# Minibinder variants against dihydrofolate reductase

The binder covers an arginine-rich surface of dihydrofolate reductase from Alphaproteobacteria, where helices bearing hydrophobic side chains adjoin loops with exposed backbone. All structures and outcomes here are computed, and none is measured.

Target sequence: MSAEAKIAFVVAAAENGVIGRGGRLPWRLPTDLRRFRRLTLGKPVIMGRKTFESIGRPLDGRDTIVLTRRPLTQAPGVHAAPSIEAALALARRLAAERGVDEIMVAGGEEVFRAALPLAARIYLTLVRAAPEGDTRFDLPDPRTWRESSREPMPRGPDDQFPADFIVLDRQA

Starting binder sequence: YSQPFLDLKQQIENFLIIDGVNPFNLEALKKFLKSYLEYKKKYLAIAGKDYDKKIKLIKDVMEELIKKYAAQQ

Folding the sequences together gives this model.
Amino acid sequence: MSAEAKIAFVVAAAENGVIGRGGRLPWRLPTDLRRFRRLTLGKPVIMGRKTFESIGRPLDGRDTIVLTRRPLTQAPGVHAAPSIEAALALARRLAAERGVDEIMVAGGEEVFRAALPLAARIYLTLVRAAPEGDTRFDLPDPRTWRESSREPMPRGPDDQFPADFIVLDRQA
Amino acid sequence: YSQPFLDLKQQIENFLIIDGVNPFNLEALKKFLKSYLEYKKKYLAIAGKDYDKKIKLIKDVMEELIKKYAAQQ
Repeated sequence: MSAEAKIAFVVAAAENGVIGRGGRLPWRLPTDLRRFRRLTLGKPVIMGRKTFESIGRPLDGRDTIVLTRRPLTQAPGVHAAPSIEAALALARRLAAERGVDEIMVAGGEEVFRAALPLAARIYLTLVRAAPEGDTRFDLPDPRTWRESSREPMPRGPDDQFPADFIVLDRQA
Repeated sequence: YSQPFLDLKQQIENFLIIDGVNPFNLEALKKFLKSYLEYKKKYLAIAGKDYDKKIKLIKDVMEELIKKYAAQQ
């Protein structure tokens, strides 16, 4: 087990880079939500305040670190951090306590941008759609990010669009 | 149903998936929804406008979700 947990993004983005509209996902993809749970359960999860508010309550089985300078309603497993550096310091302590080797970053746009220089891995769901939206995730530069795997999302009856599950690793 | 109702219903259904709650287990669904409402009451009391309207909307959506999943058993 590494002495230091690695930073990994979990993000669903459309082909046009859209990740959200009006604080919501612009699609219904239950299969991707199950993947999100699978990837994040038992781990520290860093997110912005707007992303936390769109979820609407603390995530069960996870430590959620909300990037905010404003007061946050306290609940078990929910932490406020005023900066990405403070969030990562707390996330590393929590990861060590849990014996896990990943710290998850779940968005939004500003948090991804701030954490991108430090990220080692991106779990990307590429949604095969181009919806209108007001928040984006720039698709990673292939000179910096190597595609380690890609597979079609197994499509369930309630999944609105086809998608691919992609893992990207930062190249040395 | 209004757009805010439909949006909130979808948001809560997403959270059931993210938290691994089987909504066809009605006891688990009701426990989750009660916990959701308790958290939202605390959150909205500090930061939210239109507290009573928002709480009523949540309760109305919760009742619809219970009816939906009870009918599908």

On binder helix 1, Ile17 and Ile18 rest around target Leu33, while Asp19 pairs with target Arg57 and Arg62. Helix 2 lays tyrosines against target Glu53, Arg57, Pro58, Thr73 and Ala75. Every substitution is made in the best binder so far, called the template.

## 1. Tyr39Phe

Tyr39, on helix 2, lies against target Arg57, Pro58 and Ala75. The predicted binding outcome for Tyr39Phe, compared with the template, is a wash, so tyrosine stays. Phenylalanine keeps those partners and adds target Phe52, Gly56 and Thr73, suggesting that the hydroxyl is dispensable.

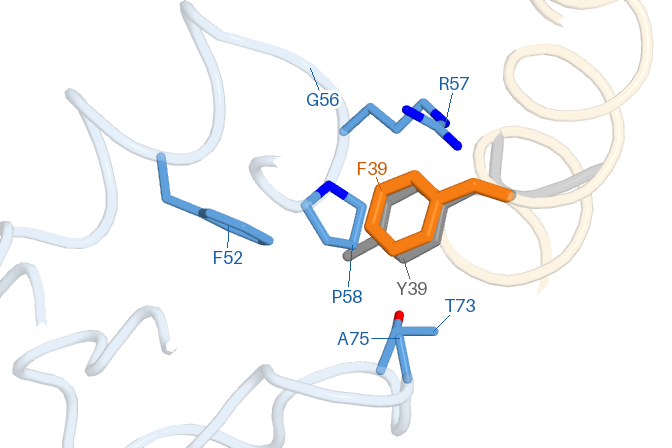
Tyr39Phe, with the old side chain gray, the new one orange, and target residues including Phe52, Arg57 and Pro58 blue. In every panel, a dashed line is a polar contact in that particular model; the discussion ignores those that don't recur across predictions.

## 2. Ser35Asp

Ser35, on helix 2, only grazes target Arg57. The variant looks like neither a better nor a worse binder in the model and is set aside. Aspartate also just brushes the arginine, perhaps too loosely for its charge to help.

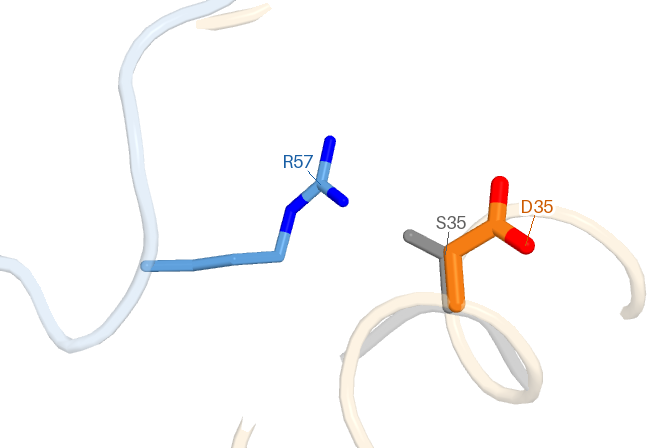
Ser35Asp beside target Arg57.

## 3. Lys40Gln

Lys40, on helix 2, scarcely reaches target Gly56. Relative to the template, Lys40Gln makes the predicted interaction stronger, and it is carried forward. The neutral amide hydrogen-bonds to the Gly56 backbone, and binder Tyr36 settles against the same glycine. A closer fit to this loop probably explains the gain.

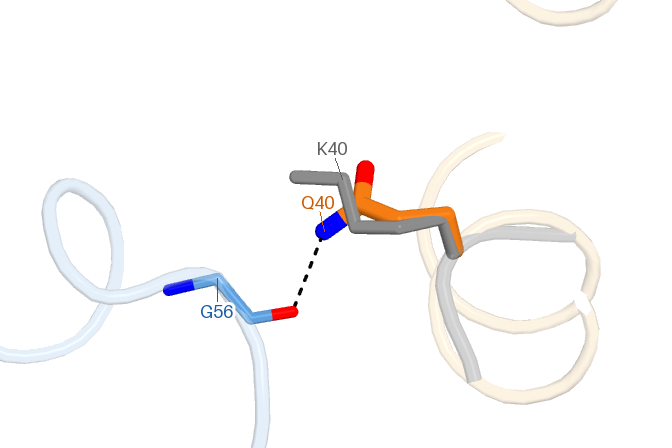
Lys40Gln beside target Gly56.

## 4. Ile17Gln, Phe32Ile and Gln40Lys

Ile17 contacts target Pro30, Leu33 and Arg34. On helix 2, Phe32 leans on target Arg57 and Gln40 bonds to target Gly56. The expected effect of these substitutions is much weaker binding, and the template stands. The model cannot place the variant reliably. Polarity at a hydrophobic contact and loss of the Gln40 bond are plausible causes, though neither is isolated here.

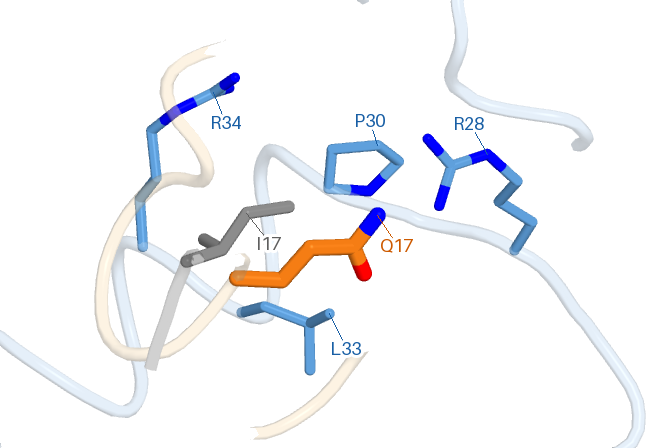
Ile17Gln, overlaid on the template's pose, with target Pro30, Leu33 and Arg34.

## 5. Gln10Glu, Asp19Lys and Tyr39Ala

Gln10, on helix 1, skims target Arg28, and Asp19 forms salt bridges with target Arg57 and Arg62. In this template, Tyr39 touches target Phe52, Gly56, Arg57, Pro58, Thr73 and Ala75. The computed binding outcome is a large loss, so nothing is kept. No dependable binding geometry emerges. Lysine may repel the arginines and alanine removes a broadly packed ring, but their shares are unknown.

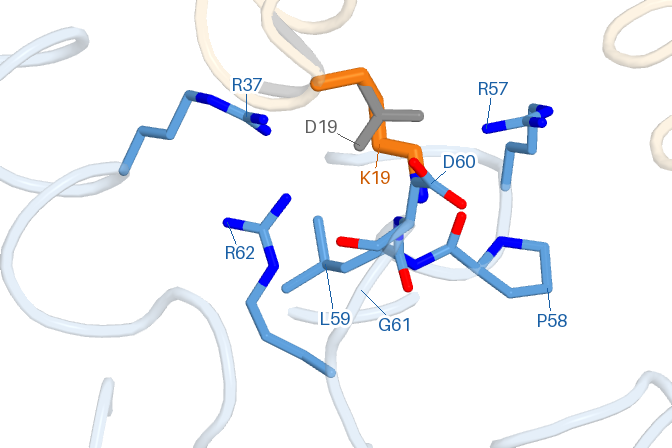
Asp19Lys, overlaid on the template's pose, with target Arg57, Asp60 and Arg62.

## 6. Ile17Val, Ile18Ala and Gln40Asn

Both isoleucines touch target Leu33, with Ile18 also reaching target Phe36, while Gln40 bonds to target Gly56. In the model, this variant looks like a far worse binder than the template and is dropped. Its position on the target is uncertain. Each side chain is shorter, so together they may fall short of their partners.

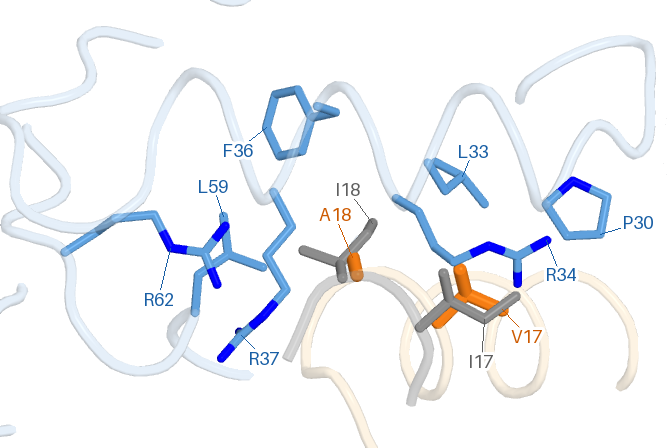
Ile17Val and Ile18Ala with target Pro30, Leu33 and Phe36.

## 7. Phe32Trp and Tyr39Val

Phe32 rests on target Arg57, and Tyr39 fills the site between target Phe52, Pro58 and Thr73. The pair makes the predicted interaction much weaker, leaving the template unchanged. Trp32 still meets Arg57, but Val39 retains only that arginine, and binder Tyr36 leaves target Gly56. Lost ring packing is the likelier cause, although tryptophan's bulk may contribute.

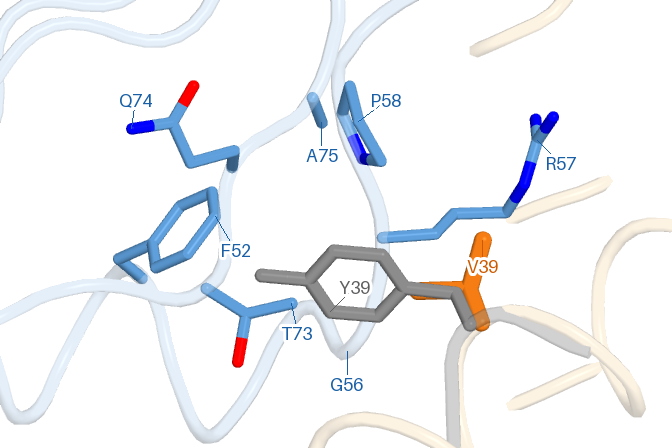
Tyr39Val with target Phe52, Arg57, Pro58 and Thr73.

## 8. Phe15Leu, Asp19Glu and Lys49Glu

Phe15, on helix 1, contacts target Ile55, Arg57 and Leu59, and Asp19 bridges target Arg57 and Arg62. Lys49, in a binder loop, has no lasting target contact. The expected effect is stronger binding, and all three substitutions enter the template.

Leu15 keeps Ile55 and Arg57. Glu19 retains the Arg62 salt bridge, loses the one to Arg57 and picks up Leu59, though it sits near the like charge of target Asp60. Binder Tyr39 gains a hydrogen bond to the target Thr73 backbone while leaving Gly56, and binder Tyr43 bonds to target Arg49 and touches Phe52. Helix 2 may be seated better, but no single substitution can be credited.

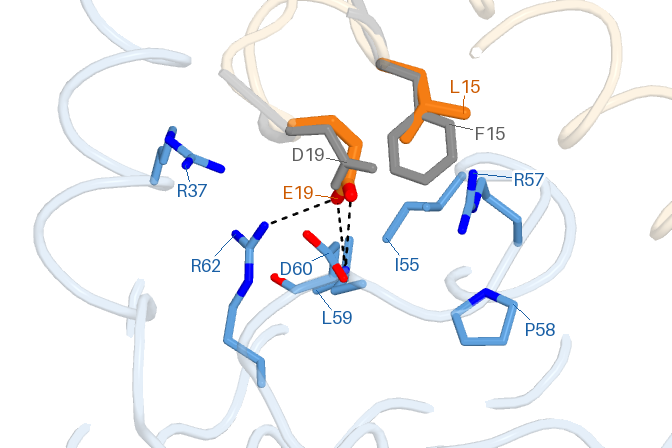
Phe15Leu and Asp19Glu with target Ile55, Arg57, Leu59 and Arg62.

## 9. Tyr39Ala and Lys42Glu

Tyr39 occupies its site beside target Pro58 and bonds to target Thr73, which Lys42 on helix 2 also touches. Against the template, the predicted binding outcome is a large loss, and the variant is discarded. Glu42 still meets Thr73, whereas Ala39 reaches only target Arg57. Binder Gln11 and Tyr43 lose hydrogen bonds, although Glu19 gains a salt bridge to Arg57. The missing ring is again suspect, but the charge reversal could also matter.

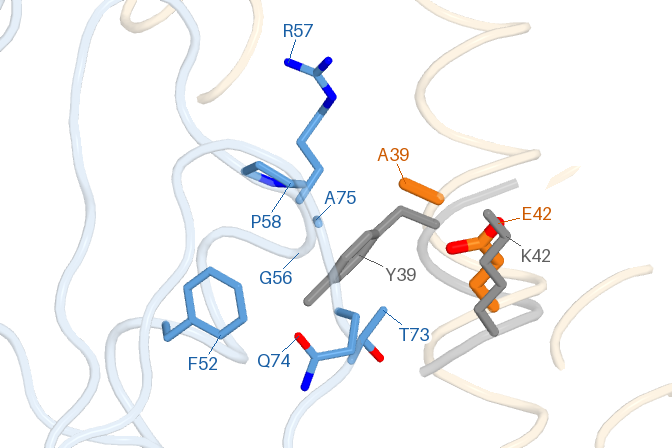
Tyr39Ala and Lys42Glu with target Phe52, Arg57, Pro58 and Thr73.

## 10. Phe32Met and Tyr39Phe

Phe32 lies on target Arg57, and Tyr39 combines ring packing with its bond to target Thr73. The variant looks like a better binder in the model and becomes the template. Met32 keeps the Arg57 contact, while Phe39 gives up the hydrogen bond and adds target Gly56. Binder Glu19 gains a salt bridge to Arg57, and Leu15 loses target Ile55. Since Tyr39Phe alone is neutral on the starting binder, the gain may come from flexible methionine, the pairing or the changed background.

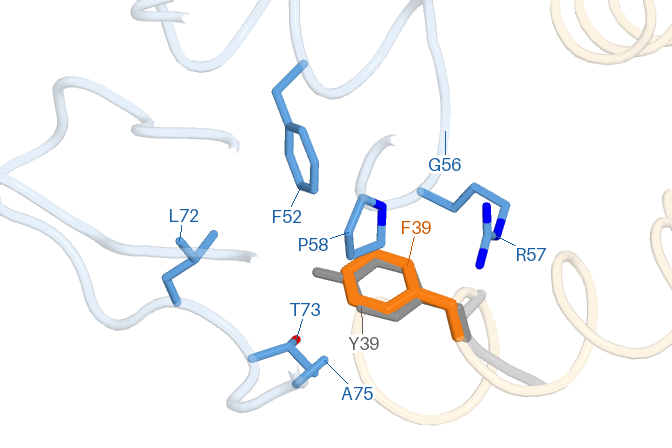
Tyr39Phe with target Phe52, Gly56, Pro58 and Thr73.

## 11. Glu19Leu and Ser35Phe

Glu19 pairs with target Arg57 and Arg62 and bonds to the target Asp60 backbone. Ser35 now hydrogen-bonds to Arg57. Relative to the template, the substitutions make the computed interaction weaker and are not kept. Leu19 nestles against target Arg57, Leu59 and Asp60 without salt bridges, Phe35 hardly meets Arg57, and binder Met32 loses it. Added packing by binder Ile18 and Tyr36 apparently cannot replace the polar bonds.

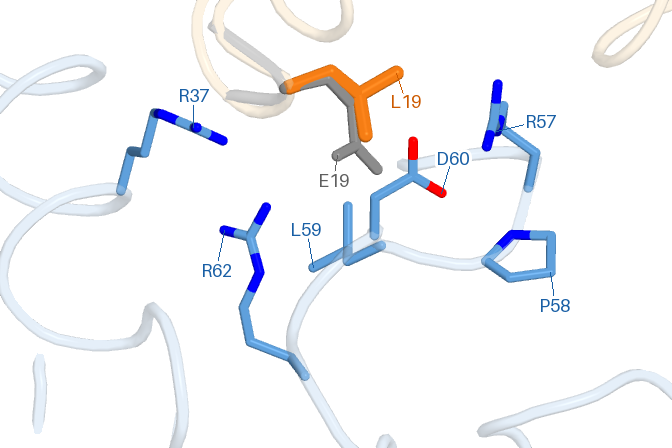
Glu19Leu with target Arg57, Leu59, Asp60 and Arg62.

## 12. Ile18Tyr and Ile46Val

Ile18 sits against target Leu33 and Phe36, and Ile46, on helix 2, against target Thr73. The expected effect is that binding gets neither stronger nor weaker, so the template stays. Tyr18 adds target Ile55 and Leu59, while Val46 nearly loses Thr73. The changes may offset each other, or both may matter little.

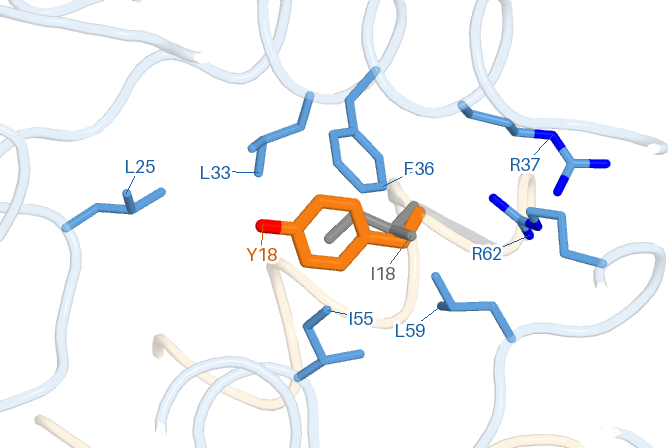
Ile18Tyr with target Leu33, Phe36, Ile55 and Leu59.

## 13. Ile46Val and Ala47Ile

Ile46 touches target Thr73, while its helix neighbour Ala47 has no persistent target partner. The predicted binding outcome is a wash, and neither substitution is retained. Val46 only skims target Pro71 and Thr73, and Ile47 finds no partner, suggesting that this end of helix 2 contributes little.

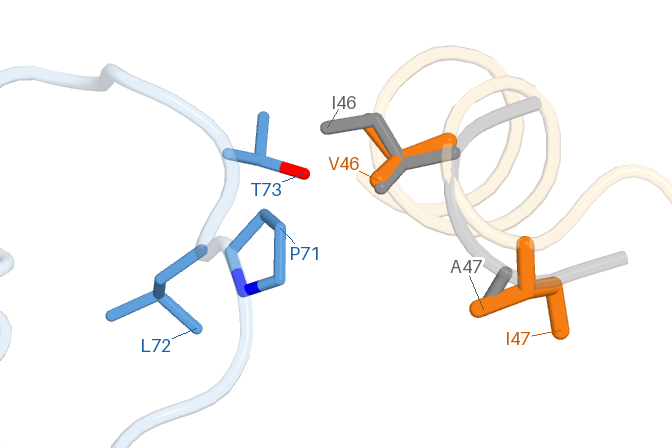
Ile46Val and Ala47Ile with target Pro71, Leu72 and Thr73.

## 14. Leu15Lys and Glu19Val

Leu15 leans on target Arg57, and Glu19 pairs with target Arg57 and Arg62. The variant looks like a far worse binder in the model and is rejected. No trustworthy bound arrangement is obtained. Adding a positive charge while removing a negative one plausibly sets helix 1 against the arginines.

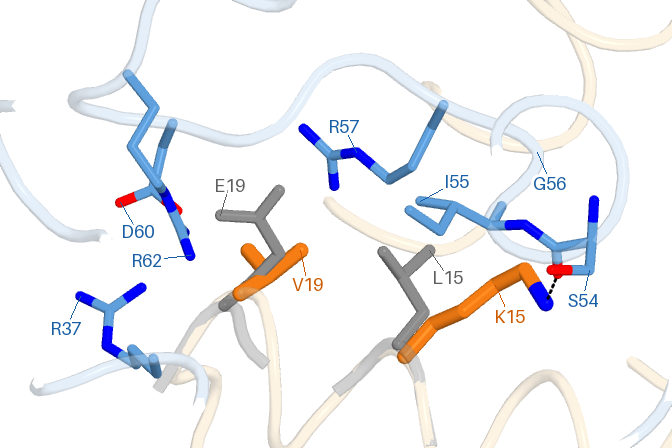
Leu15Lys and Glu19Val with target Ile55, Arg57 and Arg62.

## 15. Gln72Lys

Gln72, on binder helix 3, makes no sustained target contact. Gln72Lys leaves the predicted interaction neither stronger nor weaker, and glutamine stays. Lysine also lies away from the target, which probably explains the indifference.

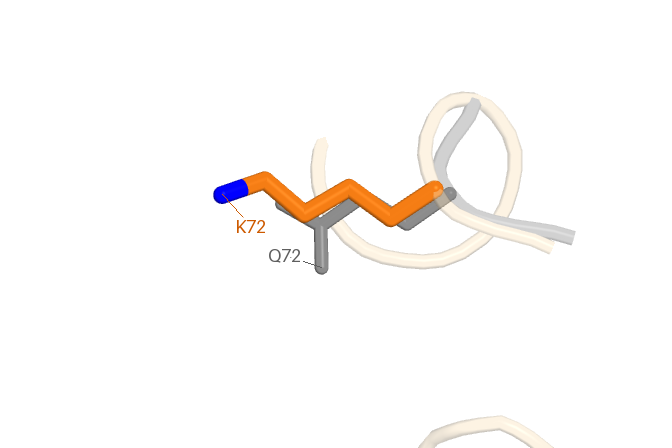
Gln72Lys, with no target residue near enough to draw.

## What the predictions favor

The best design is variant 10, carrying Phe15Leu, Asp19Glu, Phe32Met, Tyr39Phe, Lys40Gln and Lys49Glu. It is predicted to bind far better than the start, with a confidently modelled interface.

Best binder sequence: YSQPFLDLKQQIENLLIIEGVNPFNLEALKKMLKSYLEFQKKYLAIAGEDYDKKIKLIKDVMEELIKKYAAQQ

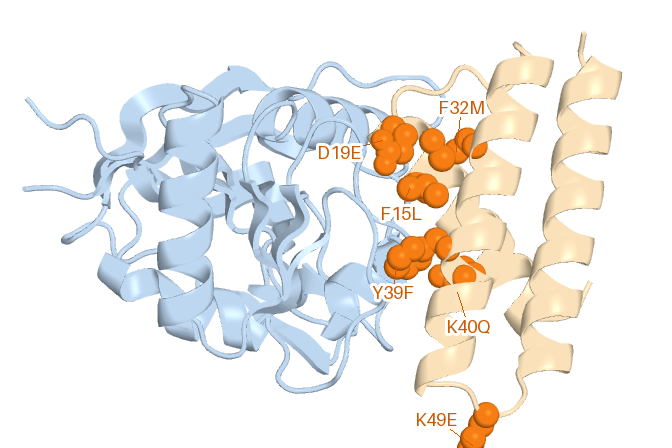
The whole complex, with the target pale blue, the binder pale orange and side chains that differ from the start as orange spheres.

On binder helix 1, the predictions favor substantial hydrophobic side chains at positions 17 and 18, covering the patch around target Leu33, with room for tyrosine at 18. They also favor a nonpolar residue at 15 and an acidic one at 19, facing target Arg57 and Arg62.

On helix 2, they favor an aromatic ring at 39 and glutamine at 40 to reach the target Gly56 backbone, the only gain traced to a single substitution. Methionine suits position 32 alongside Phe39, while positions 46, 47 and 72 appear tolerant of the changes tried.

The changes to avoid, all inferred from combined substitutions, are small side chains at 39, shrinking or polarizing the isoleucine pair, removing the acid at 19, and placing positive charge beside the target's arginines.